The target is an SH3 domain-containing protein from Sordariales.

Target sequence: MKLTSTLTLALPLLTFATPLTLNTRDAGTAKTCSINSQAVVNCRAGPSRDYSIVRIAQPQQQLSIQCMLDGEPIDGEKAWGYIPSWDCWLSIRWTDLGCKRALPTCS

Starting nanobody, numbered sequentially along the chain: EVQLVESGGGLVQAGGSLGLSCSASGLTISFYAMGWYRQAPGKQREFVARITADGYADYADTVKGRFTISRDNAKNTVYLQMNSLKPEDTAVYYCSSKVTADLTYWGQGTLVTVSS

Folding the sequences together gives this model.
Amino acid sequence: MKLTSTLTLALPLLTFATPLTLNTRDAGTAKTCSINSQAVVNCRAGPSRDYSIVRIAQPQQQLSIQCMLDGEPIDGEKAWGYIPSWDCWLSIRWTDLGCKRALPTCS
Amino acid sequence: EVQLVESGGGLVQAGGSLGLSCSASGLTISFYAMGWYRQAPGKQREFVARITADGYADYADTVKGRFTISRDNAKNTVYLQMNSLKPEDTAVYYCSSKVTADLTYWGQGTLVTVSS
């Protein structure tokens, strides 16, 4: 994010809400994490098992996870990571340990 | 500046087909899931289709089997092919990209009217 800060007029455009210039390298800052599970892991539309499954991750698969936030605890782990390439959330319980330590909180 | 620009909307008879496209600039779509939403008059915006960066698509139940989302990353463009259109499909269709957990870009929308 390089911000833009200058607000201009009229353009009703935005509504970009607080935006500024977004370039793909900055917007795609995510960490590569590995799935550490013996079974497939669901990536869901929200950070709990009540949300529908969008994609399934395979054991050992590497995924780019942007950030995490607390949702439904899975085996005591409350954090869920967001995957921008899939637009879904996956429990950090099933990722390698370096992932959990490296991710910032969302927003 | 990120822009998503939809095109291809128009008036079509029930049972017909229409293809929409969404060109992105300021954003490299190959890194992101892309989506289509629609809003009929007096209703809330509703999900239509999503395609992941690696090409997996999912659809609202009301359009499954009739609509197909696709992407061409080299052209930075997403498409929605709409077949077997019904009057209930009349809406403004919006292209979207959710680039972070809390930031979604939207296009201006393209109107699709399905007449009976």

All structures and binding outcomes described here are computed, and none has been measured.

## Mutant 1: Phe31Ile

Phe31Ile in the binder gives essentially no predicted change from the parent sequence. Both side chains, in CDR1, only graze target Pro84 and Ser85, so the ring probably has little to lose. The pose shifts and binder Thr52 picks up packing against target Arg55, but the mutation is not kept.

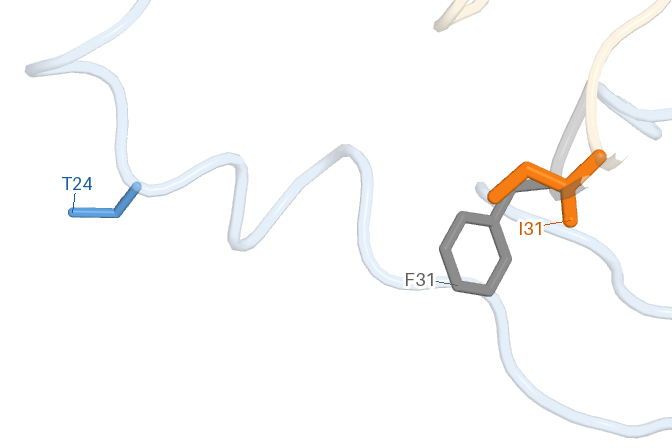
Phe31Ile near target Thr24, with the old side chain gray, the new one orange and target residues blue. The close-ups each come from a single predicted structure, whose polar contacts are dashed; some don't hold up in repeat predictions, and the text doesn't count them.

## Mutant 2: Arg50His and Thr100Ile

Arg50His with Thr100Ile is predicted to impair binding. In the parent sequence, Arg50 of CDR2 forms a salt bridge with target Asp87, and Thr100 of CDR3 rests against target Gln66. The mutant cannot be placed reliably. A shorter, mostly neutral histidine would probably lose the bridge, although either mutation could be responsible.

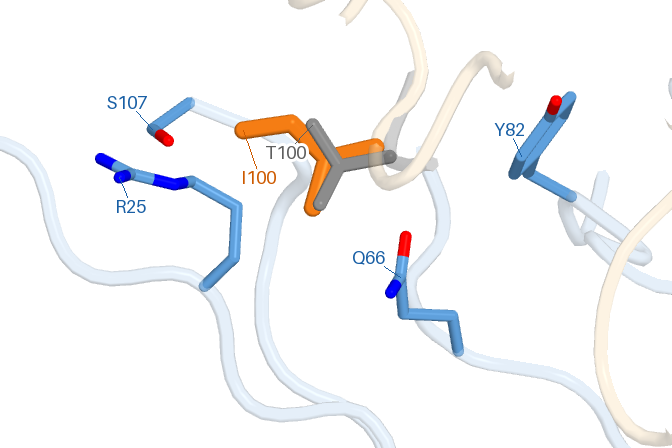
Thr100Ile with target Arg25, Gln66, Tyr82 and Ser107.

## Mutant 3: Lys98Leu

Introducing Lys98Leu sharply decreases predicted affinity. Lys98, in CDR3, lies against target Tyr82, and with leucine no dependable pose emerges. Leucine can pack against aromatic rings, so the loss suggests that this site needs lysine's reach or positive charge.

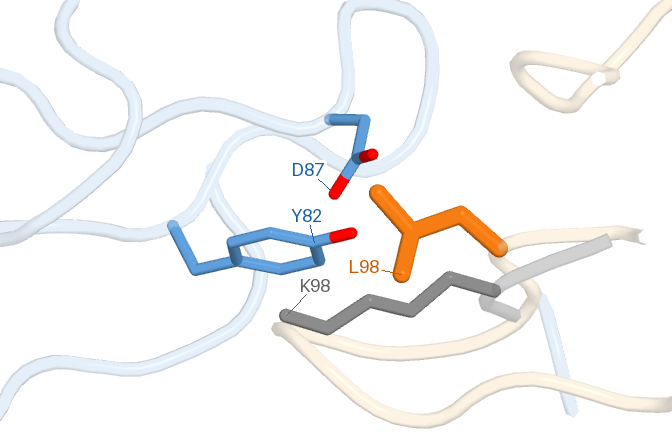
Lys98Leu overlaid on the parent pose, with target Tyr82 and Asp87.

## Mutant 4: Arg50Tyr and Lys98Asn

The mutant combining Arg50Tyr and Lys98Asn is expected to bind less tightly than the parent sequence. Neutral side chains replace the cations that meet target Asp87 and Tyr82, and the binding mode becomes uncertain. Losing charge near an aspartate is a plausible cost, but the two effects cannot be separated.

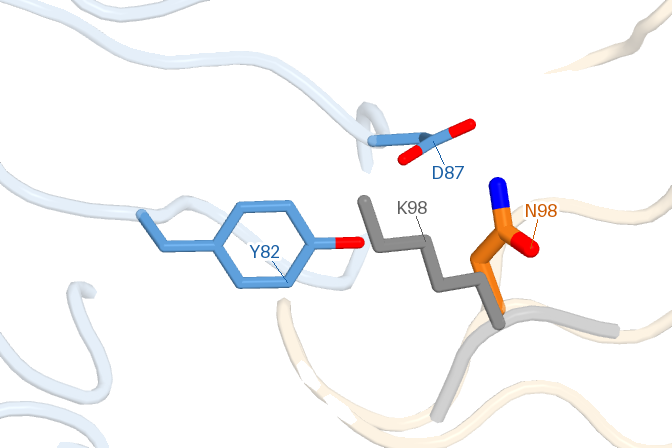
Lys98Asn overlaid on the parent pose, with target Tyr82 and Asp87.

## Mutant 5: Ala33Tyr and Thr52Trp

Ala33Tyr with Thr52Trp is a large predicted regression. Ala33 in CDR1 makes a backbone-to-backbone hydrogen bond with target Pro84 and nestles against Trp86 and Asp87, while Thr52 in CDR2 touches the same tryptophan. No convincing complex forms, perhaps because one or both new rings hold the backbones apart.

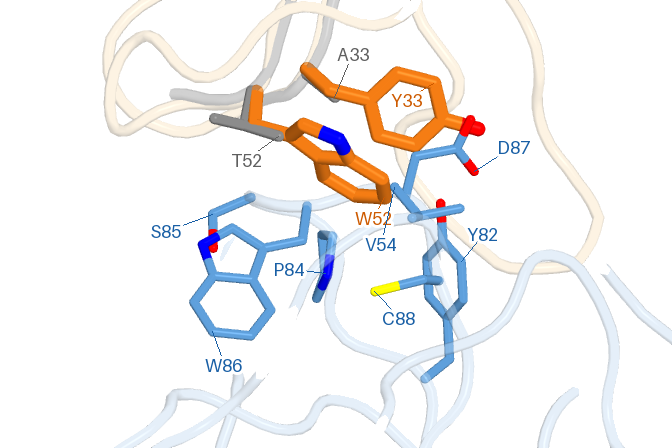
Ala33Tyr and Thr52Trp overlaid on the parent pose, around target Pro84, Ser85, Trp86 and Asp87.

## Mutant 6: Arg50Ser and Asp58Glu

Arg50Ser with Asp58Glu impairs modelled binding and leaves the pose unresolved. Both sit in CDR2, where Asp58 has no steady contact and Arg50 pairs with target Asp87. Serine cannot supply that salt bridge, making it the likelier culprit, though Arg50 has not been mutated alone.

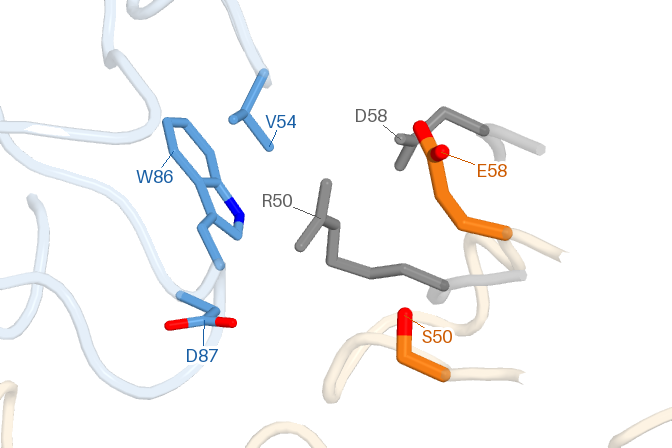
Arg50Ser and Asp58Glu with target Val54, Trp86 and Asp87.

## Mutant 7: Thr100Val

Introducing Thr100Val lowers predicted affinity. Valine keeps threonine's shape but swaps the hydroxyl for a methyl, at a position that touches target Gln66. A polar side chain may suit that amide better, which would also fit the mutant carrying Thr100Ile, but there is no reliable pose to check.

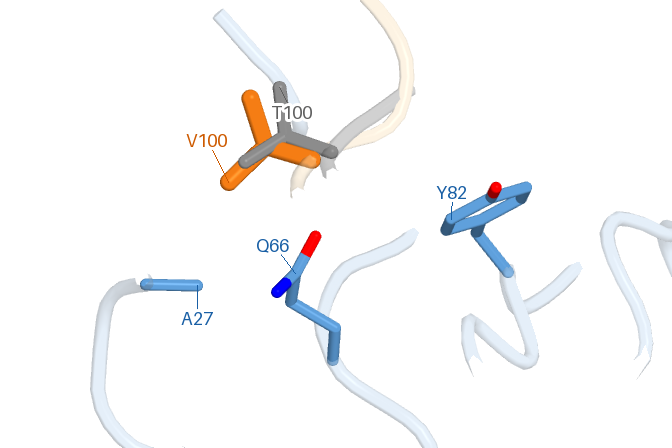
Thr100Val with target Ala27, Gln66 and Tyr82.

## Mutant 8: Tyr56Gln

Taken alone, Tyr56Gln is expected to loosen binding. Tyr56 in CDR2 lies against target Arg55, and aromatic rings are good partners for a guanidinium group. The mutant has no well-defined pose, and glutamine presumably cannot replace that broad, flat surface.

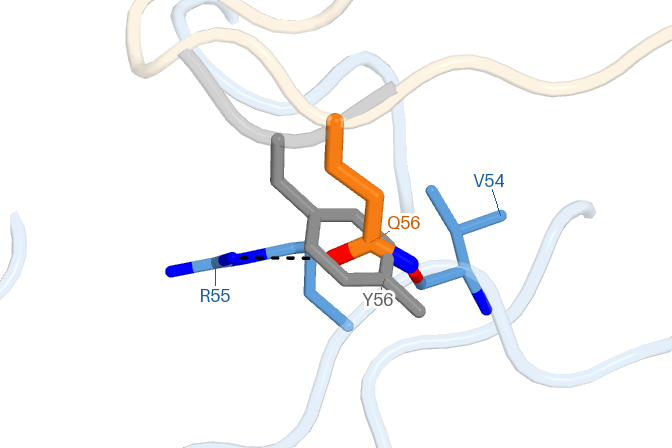
Tyr56Gln with target Val54 and Arg55.

## Mutant 9: Tyr56Leu

Tyr56Leu is a predicted step down from the parent sequence, again without a trustworthy placement. Since neither a polar nor an aliphatic replacement matches tyrosine, target Arg55 may prefer the ring itself, possibly for a cation–π interaction.

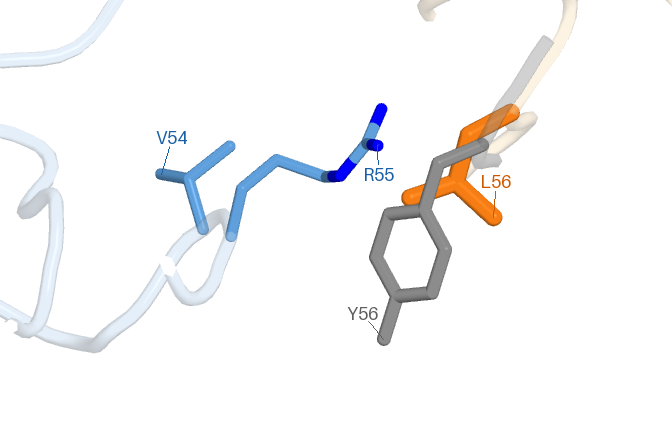
Tyr56Leu with target Val54 and Arg55.

## Mutant 10: Lys98Arg

Lys98Arg greatly improves predicted binding. Lysine only packed against target Tyr82. In a shifted pose, arginine keeps that contact, hydrogen-bonds to Tyr82 through its own backbone, and reaches target Asp87 to pack and form a salt bridge. The charge is unchanged, so the gain probably comes from the longer reach and geometry of the guanidinium. This mutant becomes the parent sequence.

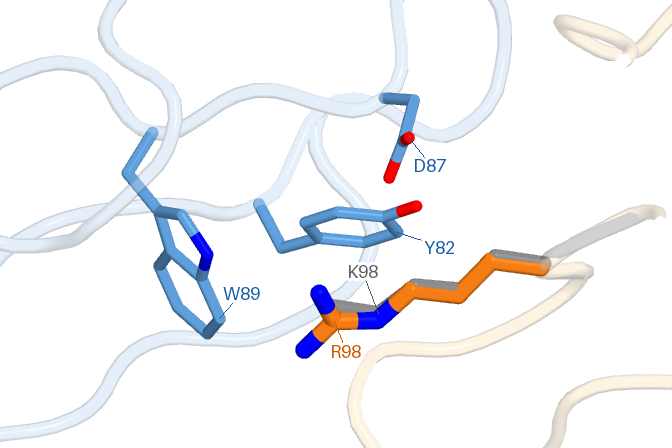
Lys98Arg, with the previous binder overlaid on the new pose, beside target Tyr82, Asp87 and Trp89.

## Mutant 11: Ala33Val

Introducing Ala33Val cuts computed affinity severely, and the binder no longer docks convincingly. In the parent sequence, Ala33 bonds backbone to backbone with target Pro84 and Ser85 while touching Trp86 and Asp87. Even valine seems too bulky for such a close approach, consistent with the mutant carrying Ala33Tyr.

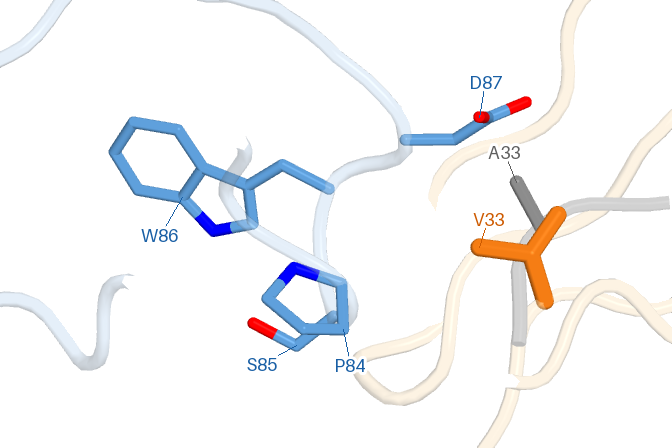
Ala33Val with target Pro84, Ser85, Trp86 and Asp87.

## Mutant 12: Tyr32Arg

The Tyr32Arg mutant is expected to bind less tightly than the parent sequence. This CDR1 residue gives up packing on target Pro84 for packing and a salt bridge with target Asp26. Aromatic rings sit well against proline, and the new ion pair apparently does not repay the loss.

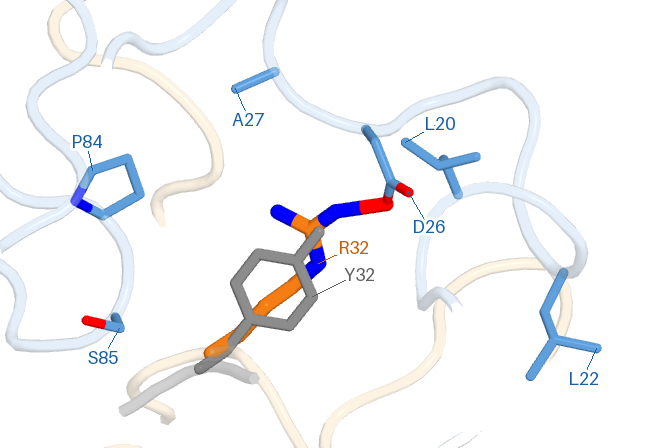
Tyr32Arg with nearby target residues, including Asp26, Ala27 and Pro84.

## Mutant 13: Tyr56Thr

Tyr56Thr is a predicted regression. Threonine still touches target Arg55 and adds a hydrogen bond to it. Binder Thr52 also engages Arg55, and the backbone of binder Val99 bonds to target Gln66. These gains do not explain the decline, but the missing ring is common to every replacement of Tyr56.

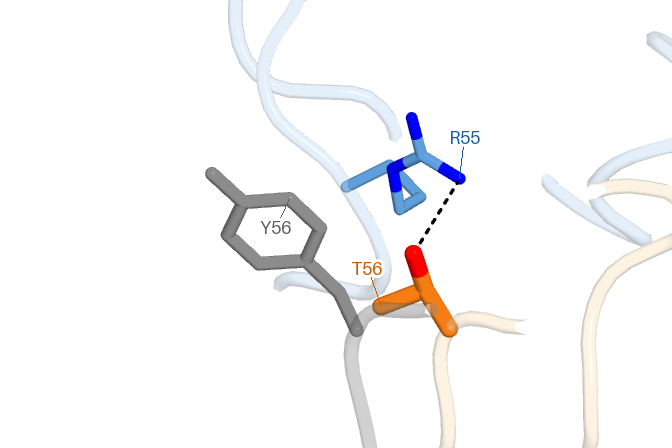
Tyr56Thr with target Arg55.

## Mutant 14: Phe31Leu and Ala101Ile

Phe31Leu with Ala101Ile badly impairs modelled binding. Residue 31 still just brushes target Pro84 and Ser85. In CDR3, Ile101 retains alanine's packing on target Trp89 and Cys106 but loses Tyr82 and the backbone hydrogen bond to Gln66. The pose shifts, binder Val99 bonds to Gln66 instead, and binder Arg98 stops packing on Tyr82. Crowding at position 101 is a reasonable suspicion, though it is not tested alone.

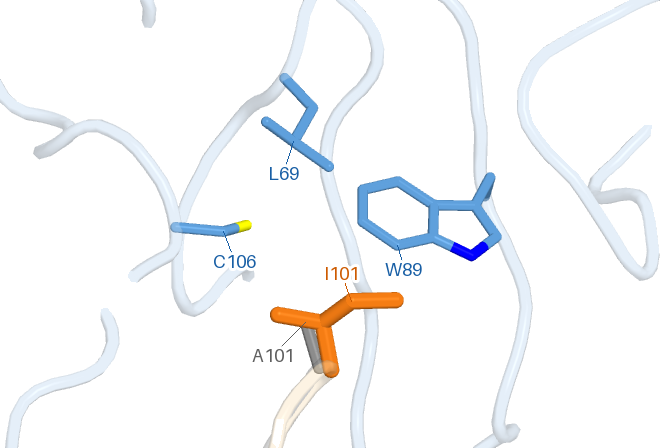
Ala101Ile, with the parent binder overlaid on the new pose, beside target Leu69, Trp89 and Cys106.

## Mutant 15: Tyr105Trp

Introducing Tyr105Trp greatly decreases predicted affinity and leaves no credible pose. Tyr105 in CDR3 has no persistent contact with the target, so the interface offers no direct explanation. It may support the conformation of the loop.

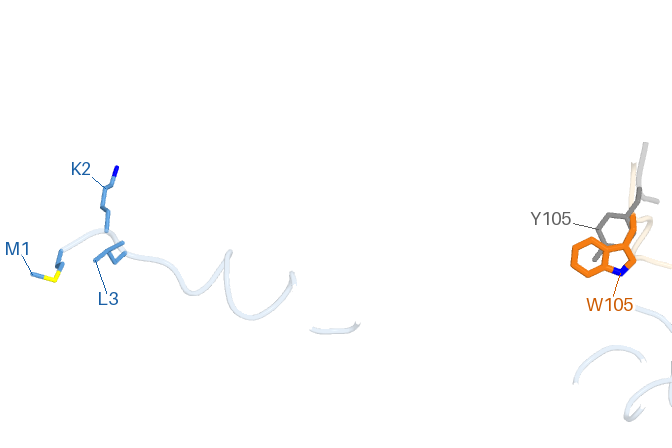
Tyr105Trp with target Met1, Lys2 and Leu3.

## Mutant 16: Leu27Ile and Tyr105Glu

The mutant carrying Leu27Ile and Tyr105Glu is expected to bind far less tightly, and its placement is uncertain. Neither Leu27 in CDR1 nor Tyr105 steadily touches the target in the parent sequence, so either could be acting indirectly.

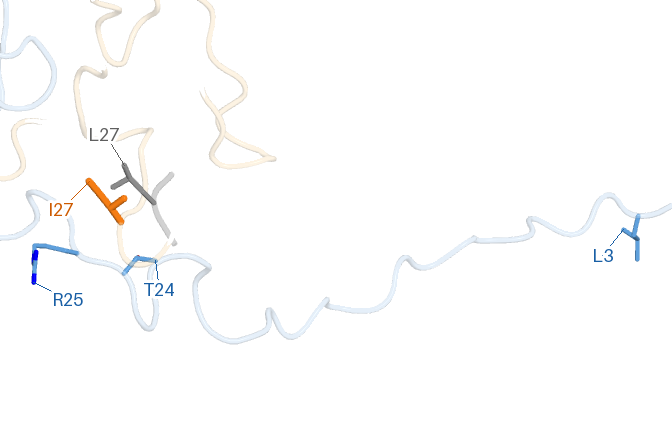
Leu27Ile with target Leu3, Thr24 and Arg25.

## Mutant 17: Tyr105Glu

Tyr105Glu alone is a large predicted regression, so such a loss does not require Leu27Ile. Glutamate makes no steady target contact either, yet the pose moves and the backbone of binder Val99 bonds to target Gln66. Together with Tyr105Trp, this suggests a structural role for the tyrosine.

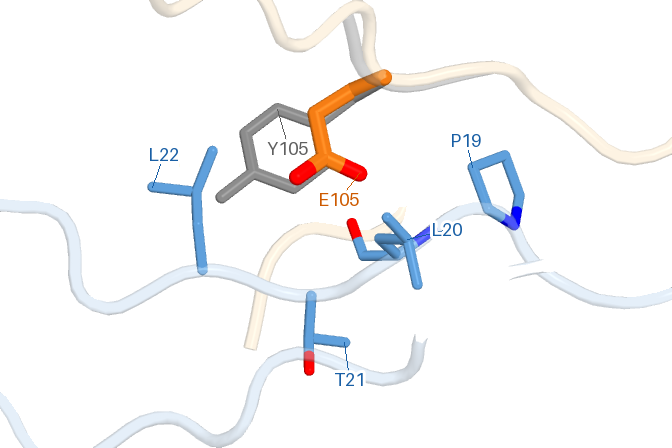
Tyr105Glu, with the parent binder overlaid on the new pose, beside target Pro19, Leu20, Thr21 and Leu22.

## Mutant 18: Asp58Asn and Asp102Gly

Asp58Asn with Asp102Gly improves predicted binding. Asp58 hardly reached target Val54, whereas asparagine packs against it and hydrogen-bonds to its backbone, perhaps because the amide supplies a donor that aspartate lacks. In CDR3, Gly102 gives up aspartate's packing and hydrogen bond with target Ser107. Either mutation could account for the gain, and both enter the parent sequence.

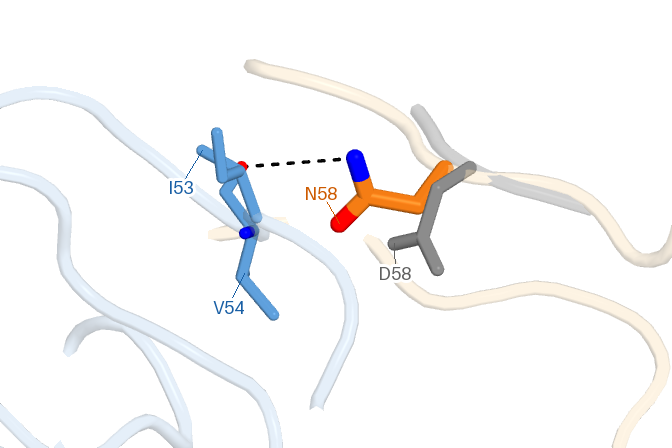
Asp58Asn with target Ile53 and Val54.

## Mutant 19: Thr52Val

Introducing Thr52Val decreases computed affinity. Valine sits against target Trp86 as threonine did, but binder Arg50 loses its packing on target Asp87. The threonine hydroxyl may help organize this part of CDR2.

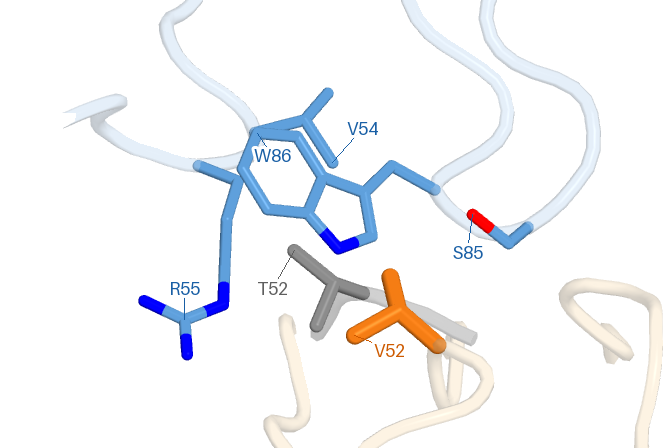
Thr52Val with target Val54, Arg55, Ser85 and Trp86.

## The final design

The best design carries Asp58Asn, Lys98Arg and Asp102Gly. It is predicted to bind far better than the starting nanobody, with moderate confidence in the modelled interface.

Final sequence: EVQLVESGGGLVQAGGSLGLSCSASGLTISFYAMGWYRQAPGKQREFVARITADGYANYADTVKGRFTISRDNAKNTVYLQMNSLKPEDTAVYYCSSRVTAGLTYWGQGTLVTVSS

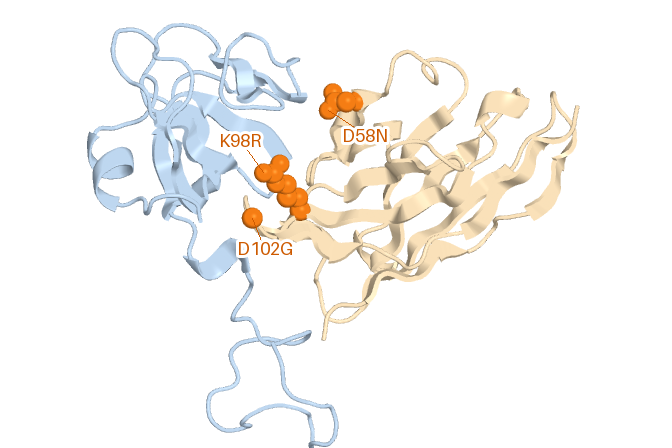
The final complex, with the target pale blue, the binder pale orange and side chains that differ from the start as orange spheres.

## What this target wants

The predictions favor a binder that fits closely along the target from Tyr82 to Asp87. Binder Ala33 and Ala53 provide backbone hydrogen bonds there, and arginines at 50 and 98 meet target Asp87. In the final model, Arg50 holds the salt bridge, while Arg98 packs on both Asp87 and Tyr82.

Around this center, they favor tyrosines at binder positions 32 and 56, against target Pro84 and Arg55, and threonine over valine at 52 and 100. Binder Asp54 also pairs with Arg55, though it is never varied. Asn58, against target Val54, is favored in combination with Gly102.

The predictions argue against enlarging binder Ala33, and probably Ala101, and against removing the positive charge at 98, and probably at 50. They also favor keeping Tyr105, even though it makes no steady contact. Finally, they discourage trading an interface tyrosine for a new hydrogen bond or salt bridge, since those additions do not make up for the ring at either 32 or 56.